The binder covers a broad surface of 2-C-methyl-D-erythritol 4-phosphate cytidylyltransferase from an unclassified Blautia: an exposed, hydrophobic strand, the helices on either side of it, and neighbouring loops with several charged side chains. All structures and outcomes here are computed predictions, and none comes from an experiment.

Target sequence: MNYAIILSGGIGTRMQMGDFPKQYLEVEKKPILLYTLEQFQKSSAVEKIVIVAADAWREKIRGWMEEDGITKFLAFADAGDTRQESIHNGLTVCMEDSVSENDGVIIHDGVRPLVSEQLIGDCLAALADHEAVCRCCR

Starting binder: QTIRFVILGPPSRVYDPETGRPYSPRYFIARLDGDTIRVVSAEGGSVEFTLEEIEEEDDEDIDRDIQEFVERLRQ

The binder's first strand pairs with the target's Val105 to Ile107, while its helix runs past the target's loop from Val111 to Leu114. Each mutant is made from the reference, the best design so far, and compared with it. The starting binder is the first reference.

## Mutant 1: V6I, D59N

The binder's Val6 makes backbone hydrogen bonds to the target's Val105 and Ile107 and rests against Ile106, Cys123 and Leu127. Binder Asp59 only grazes target Lys22. The mutant ranks about level, so the reference stays. Ile6 keeps all of valine's contacts, as suits another β-branched hydrophobic residue, and Asn59 remains peripheral.

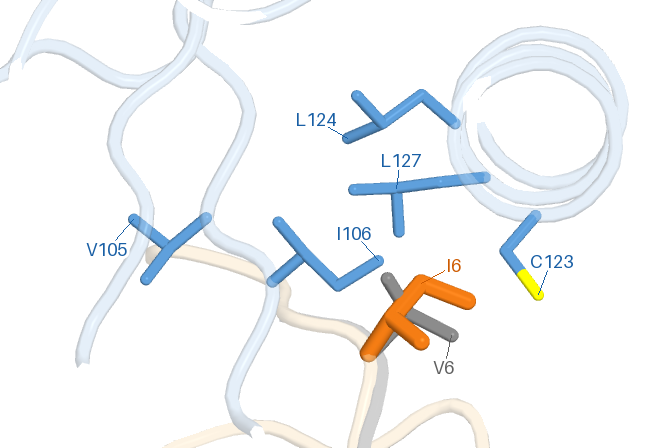
V6I beside target Val105, Ile106, Cys123 and Leu127, with the old side chain gray, the new one orange and target residues blue. The close-ups each come from a single predicted structure, whose polar contacts are dashed; the text counts only contacts that most of the models share.

## Mutant 2: L8Q, D61P

Binder Leu8 pairs its backbone with target Ile107 and nestles among Ile106, His108, Leu119 and Cys123. Binder Asp61 forms a salt bridge with target Arg112. By the score little changes, and neither mutation is kept. Gln8 preserves the pairing and adds hydrogen bonds to His108 and Arg112. Together with a new bridge from binder Asp59 to target Lys22, these may offset the one lost with Pro61.

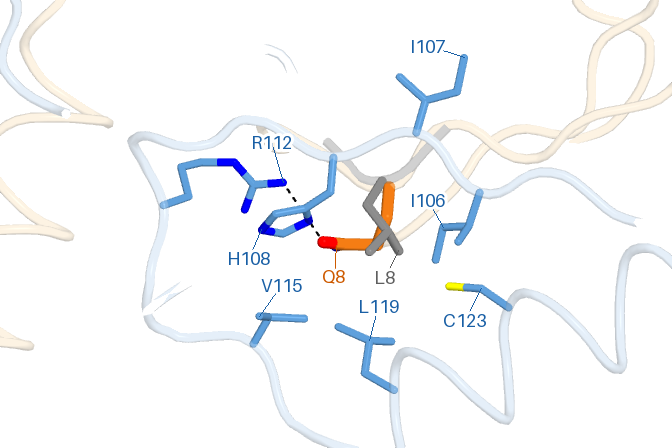
L8Q among target Ile106, Ile107, His108, Arg112, Leu119 and Cys123.

## Mutant 3: V40I, E52F

Both sites are marginal: binder Val40 brushes target His130, and binder Glu52 brushes target Gln84. The modelled interface is essentially unchanged, as is the reference. Ile40 now leans on His130, but Phe52 still hardly reaches Gln84, so the added hydrophobic bulk seems to find little to bury.

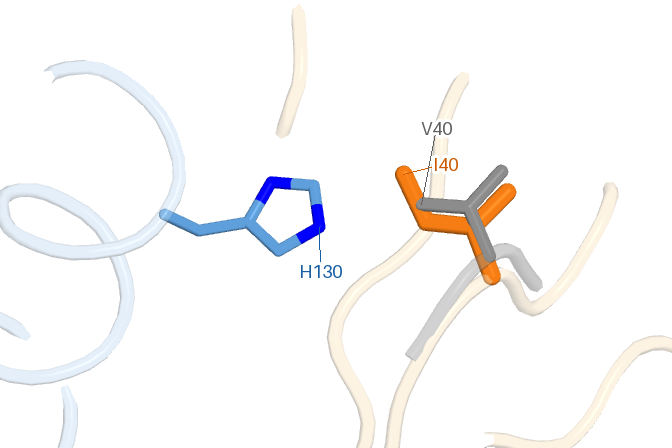
V40I next to target His130.

## Mutant 4: L8A, I62V

These mutations shorten binder Leu8, in its pocket by target Leu119 and Cys123, and binder Ile62, which lies on target Val111. The result ties with the reference and is not kept. Ala8 packs only against Ile106, but retains the backbone bond to Ile107 and adds one to His108. Val62 still reaches Val111. Filling the pocket may matter less than pairing the backbone.

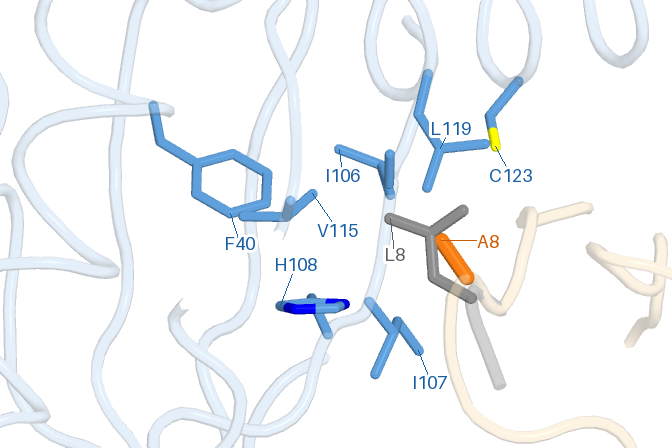
L8A with target Ile106, Ile107, His108, Leu119 and Cys123.

## Mutant 5: L51N, E57K

In the binder's helix, Leu51 skims target Arg83, Gln84 and Ile87, and Glu57 skims Arg83. The mutant ranks neither better nor worse and is set aside. Asn51 hydrogen bonds to Gln84, while Lys57 has no lasting contact. The charge reversal is probably tolerated because the glutamate was hardly engaged.

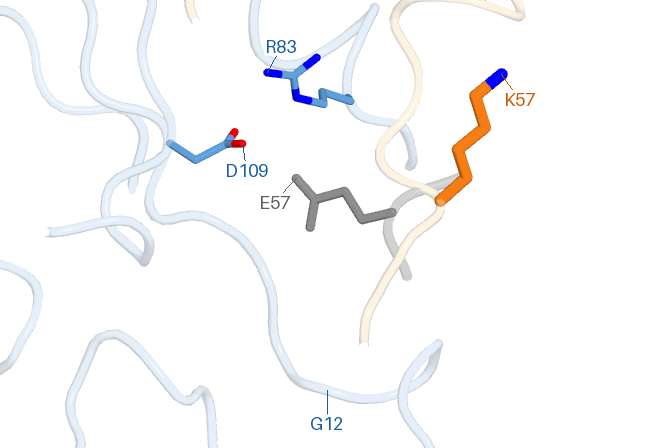
E57K near target Gly12, Arg83 and Asp109.

## Mutant 6: L32G, F69S

Binder Leu32 sits against target His88 and Leu91, and binder Phe69, in the helix, against target Tyr35 and Pro113. The modelled interface deteriorates sharply, and the reference stands. Gly32 loses its contacts, Ser69 touches Pro113 and Leu114 but not Tyr35, and the binder shifts position. Stripping hydrophobic cover from two separate patches is the likely cause, though their shares cannot be separated.

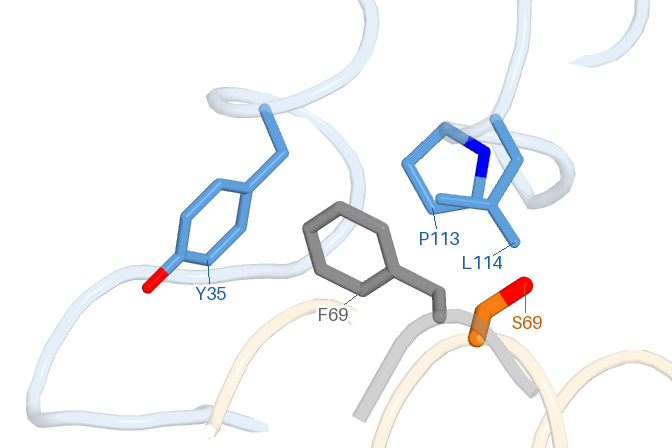
F69S beside target Tyr35, Pro113 and Leu114.

## Mutant 7: L8R, P11L, I62F, V70L

Binder Leu8 occupies its pocket beside the target strand, and Pro11 grazes target Arg112. Binder Ile62 and Val70 rest on target Val111 and Val27, respectively. This combination is inferior by the score and is dropped. Arg8 keeps the strand pairing and bonds to the backbone of Leu114, but leaves Ile106 and Cys123. Leu11 makes no stable contact, Phe62 moves to target Lys22 and Ile32, and Leu70 stays on Val27. Salt bridges also rearrange, so no single culprit emerges.

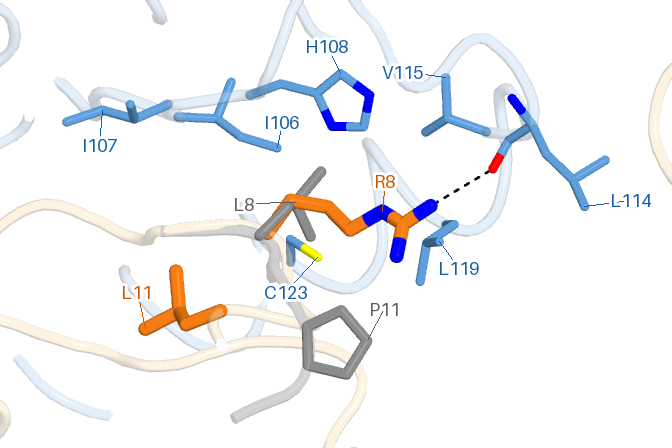
L8R and P11L with target Ile106, Ile107, His108, Leu114, Leu119 and Cys123.

## Mutant 8: I7R, L8Y, Y27N, L73F

On the binder's pairing strand, Ile7 lies against target Ile107 and Leu8 bonds to its backbone. Binder Tyr27 covers target Cys123 and Ala126, and binder Leu73 meets target Glu28 and Tyr35. The mutant ranks far worse and is discarded. The binder shifts, with Arg7 close to the like-charged target Arg83, Tyr8 no longer paired with Ile107, and Asn27 out of contact. Phe73 keeps leucine's partners and adds Val27. Repulsion, lost pairing and lost packing could all contribute.

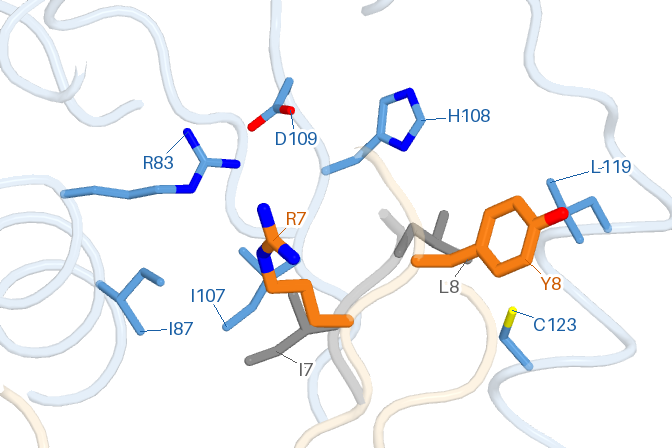
L8Y and I7R near target Arg83, Ile107, His108, Leu119 and Cys123.

## Mutant 9: R4I, D59E, I62E, D65N

Binder Arg4 lies along target His130 and Cys134. In the binder's helix, Asp59 grazes target Lys22, Ile62 rests on Val111, and Asp65 forms a salt bridge with Arg112. The modelled interface improves, and this mutant becomes the reference.

Ile4 settles on target Leu127, a good hydrophobic match. Glu62 still touches Val111 while reaching Lys22 with its charge. Asn65 trades the salt bridge for packing on Arg112 and Leu114 and a hydrogen bond to the Leu114 backbone. Glu59 stays at the margin. The first three are plausible contributors, but none is tested alone.

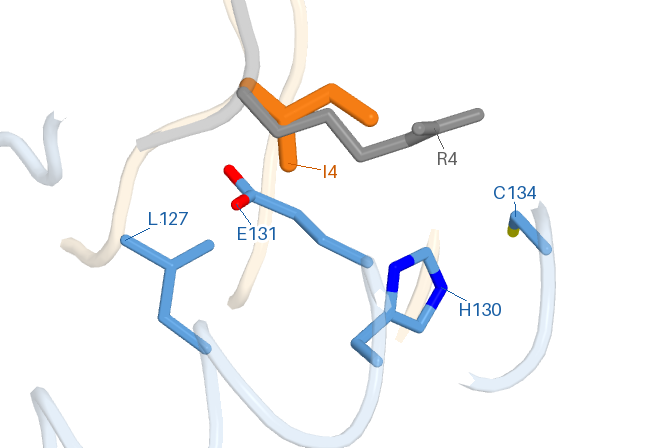
R4I beside target Leu127, His130, Glu131 and Cys134.

## Mutant 10: V6D, D35H

Binder Val6 pairs with the target strand and is enclosed by target Ile106, Cys123 and Leu127, while binder Asp35, in a loop, just reaches target Gln84 and His88. By the score the mutant is greatly inferior, and it is not kept. No reliable binding arrangement is predicted, leaving no new contacts to inspect. Burying a carboxylate in valine's hydrophobic site seems a likelier cause than the loop mutation.

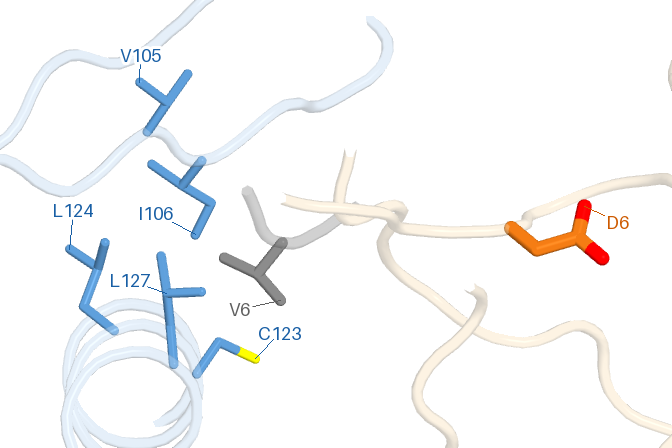
V6D, with the mutant overlaid on the earlier design's pose, near target Val105, Ile106, Cys123 and Leu127.

## Mutant 11: L8I, V70E

Binder Leu8 contacts target Ile106, His108, Leu119 and Cys123, and binder Val70 touches target Val27. The ranking hardly moves, so the reference holds. Ile8 keeps the backbone pairing and its packing partners except Leu119. Glu70 still lies on Val27, presumably using the nonpolar part of its side chain.

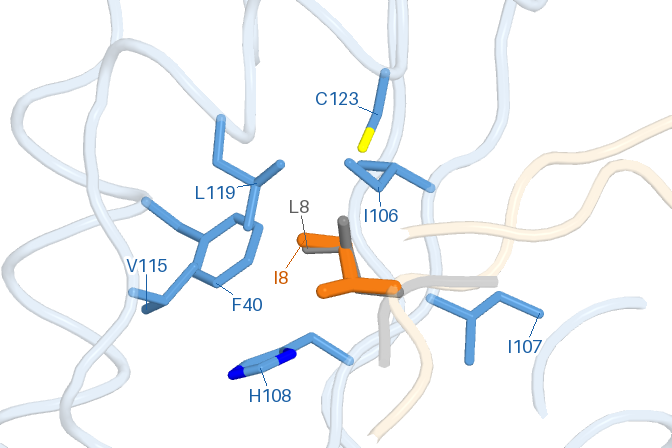
L8I among target Ile106, Ile107, His108, Leu119 and Cys123.

## Mutant 12: F5P, L51V

Binder Phe5 spreads across target Ile87, Leu91, Val105 and Ile107, whereas binder Leu51 only skims Arg83, Gln84 and Ile87. A large deterioration of the modelled interface rules this mutant out. Pro5 ends up by target Leu127 and Glu131, and Val51 loses touch. The strand slips, with binder Ile7 replacing Val6 as the partner of target Val105. Proline lacks both the aromatic ring and a backbone NH, making it the main suspect.

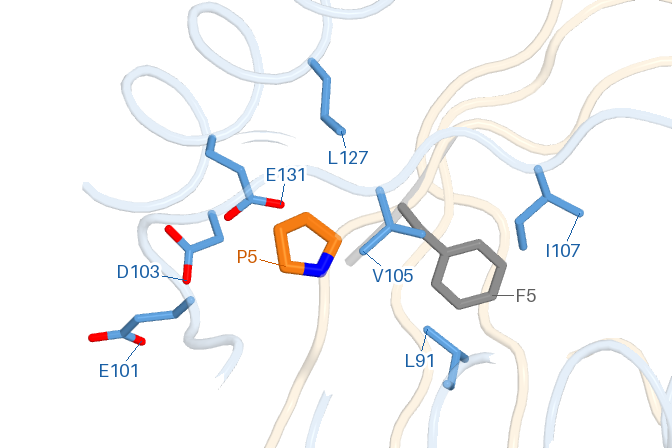
F5P with target Leu91, Val105, Ile107, Leu127 and Glu131.

## Mutant 13: L8I, D58M

The mutation of binder Leu8, in its pocket by target Ile106 and His108, is now paired with one at binder Asp58, which grazes target Arg112. This mutant ranks better and takes over as the reference. Ile8 holds the backbone bond to Ile107 and packs against Ile106, His108 and Leu119. Met58 lightly touches target Arg83, Asp109 and Arg112. L8I brought no gain alongside V70E, which hints at a role for methionine, but such faint contacts do not explain the improvement.

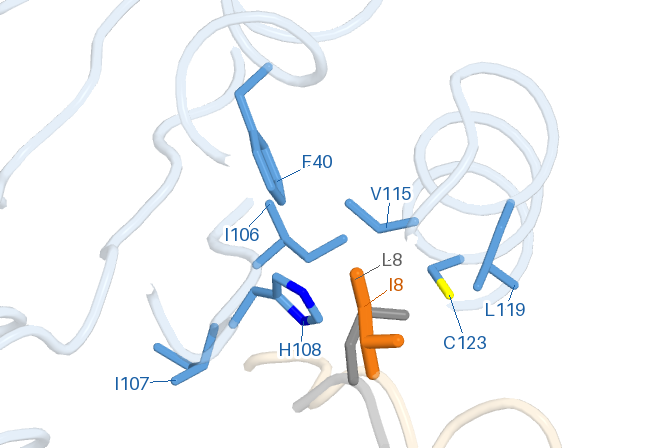
L8I beside target Ile106, Ile107, His108, Leu119 and Cys123.

## Mutant 14: G9A, S41A

Binder Gly9, just past the pairing strand, brushes target Arg112, and binder Ser41 brushes target His130. The mutant is superior by the score, and both mutations enter the reference. Ala9 and binder Ile8 now make backbone hydrogen bonds to Arg112, while Ala41 remains marginal. Binder Leu51 also packs on target Arg83, and binder Glu55 forms a salt bridge with it. Alanine is less flexible than glycine and may steady the loop, though G9A is not tested alone.

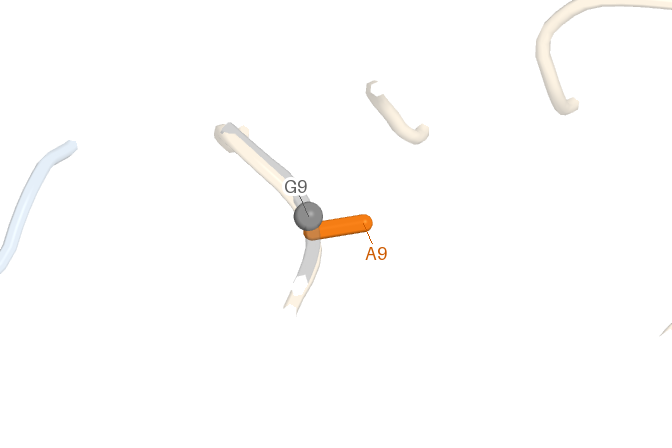
G9A, with no target residue near enough to be drawn.

## Mutant 15: D35P, I37T

Binder Asp35 is on the fringe of target Gln84 and His88. Binder Ile37 packs against target Gln84 and Ile87, with a backbone hydrogen bond to Gln84. The score shows no real difference, and the reference is retained. Pro35 and Thr37 make only glancing contacts, and the backbone bond from binder Ile8 to target Ile107 disappears. These losses leave the tie unexplained.

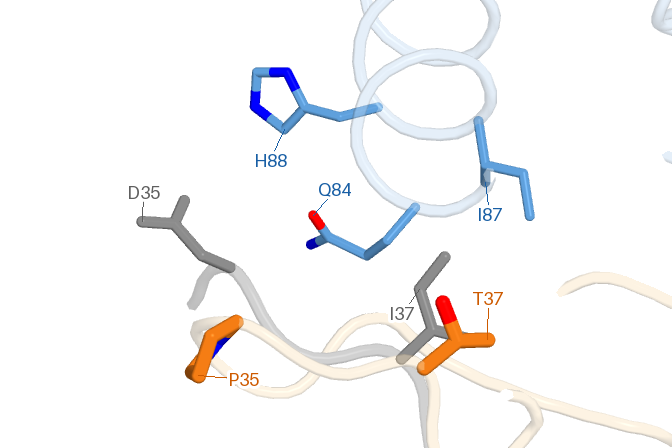
I37T and D35P near target Gln84, Ile87 and His88.

## Mutant 16: F69A, L73M

Near the end of the binder's helix, Phe69 covers target Tyr35, Pro113 and Leu114, and Leu73 meets Glu28 and Tyr35. The mutant ranks worse and is not adopted. Ala69 loses Tyr35, and Met73 lies against Val27, Tyr35 and Pro113. Binder Asn65 also loses its hydrogen bond to target Leu114. As with F69S, a small residue loses contact with Tyr35, suggesting that the ring matters, though both mutants carry a second mutation.

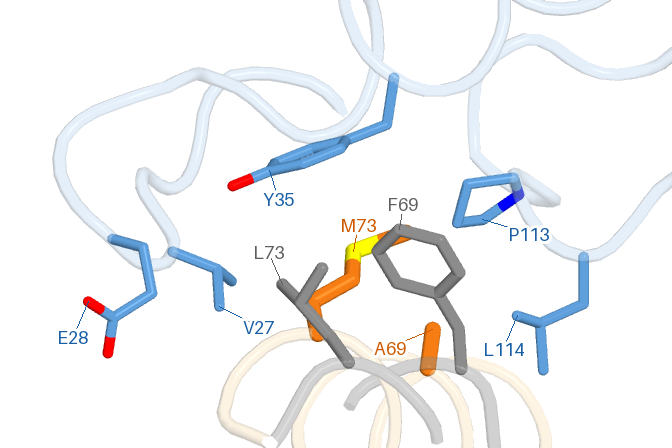
L73M and F69A with target Val27, Glu28, Tyr35, Pro113 and Leu114.

## Mutant 17: V6P, N65S

Binder Val6 pairs with target Val105 and Ile107. Binder Asn65 rests on target Arg112 and Leu114 and bonds to the latter's backbone. The modelled interface deteriorates severely, leaving the reference in place. Pro6 scarcely touches Ile107, and Ser65 only grazes Arg112. Proline cannot donate a backbone hydrogen bond, which probably undoes the pairing, and the lost asparagine contacts may add to the damage.

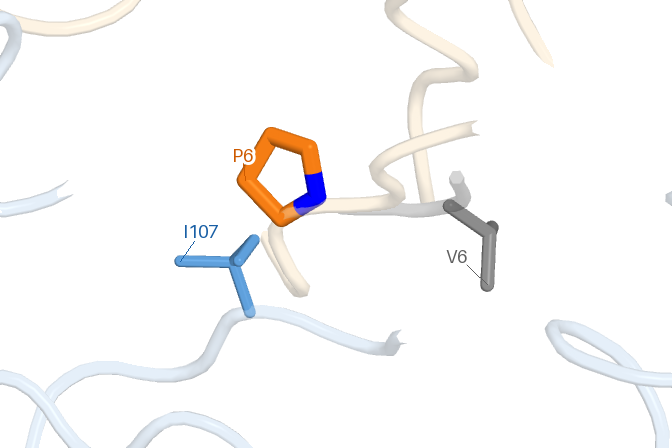
V6P near target Ile107, with the old binder overlaid on the new pose.

## What the target wants from a binder

The best design is mutant 14, which carries R4I, L8I, G9A, S41A, D58M, D59E, I62E and D65N. It ranks far better than the starting binder, and its interface is predicted with confidence.

Final binder: QTIIFVIIAPPSRVYDPETGRPYSPRYFIARLDGDTIRVVAAEGGSVEFTLEEIEEEMEEDEDRNIQEFVERLRQ

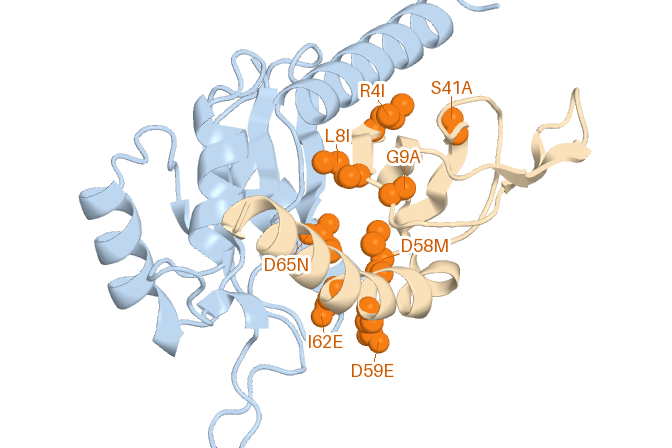
The final complex, with the target pale blue, the binder pale orange and side chains that differ from the start as orange spheres.

Above all, the predictions favor a hydrophobic binder strand paired with the target's Val105 to Ile107. That means phenylalanine at binder position 5, valine or isoleucine at 6, and isoleucine at 7, with Ile4 reaching target Leu127 in the best design. Position 8 is more forgiving, tolerating leucine, isoleucine, glutamine and alanine.

Around that strand, they favor keeping large hydrophobic side chains: binder Tyr27 over target Cys123 and Ala126, Leu32 against His88 and Leu91, and Phe69 against Tyr35 and Pro113. At the polar rim, the best design sets binder Glu62 against target Lys22, Glu55 against Arg83, Asn65 against the Leu114 backbone, and the backbone of Ile8 and Ala9 against Arg112.

The changes to avoid are proline at binder position 5 or 6, charge at 6 or 7, arginine or tyrosine at 8, and much smaller residues at 27, 32 or 69. Each comes from a mutant with several mutations, so these are inferences, best supported at positions 6 and 69, where different mutants point the same way.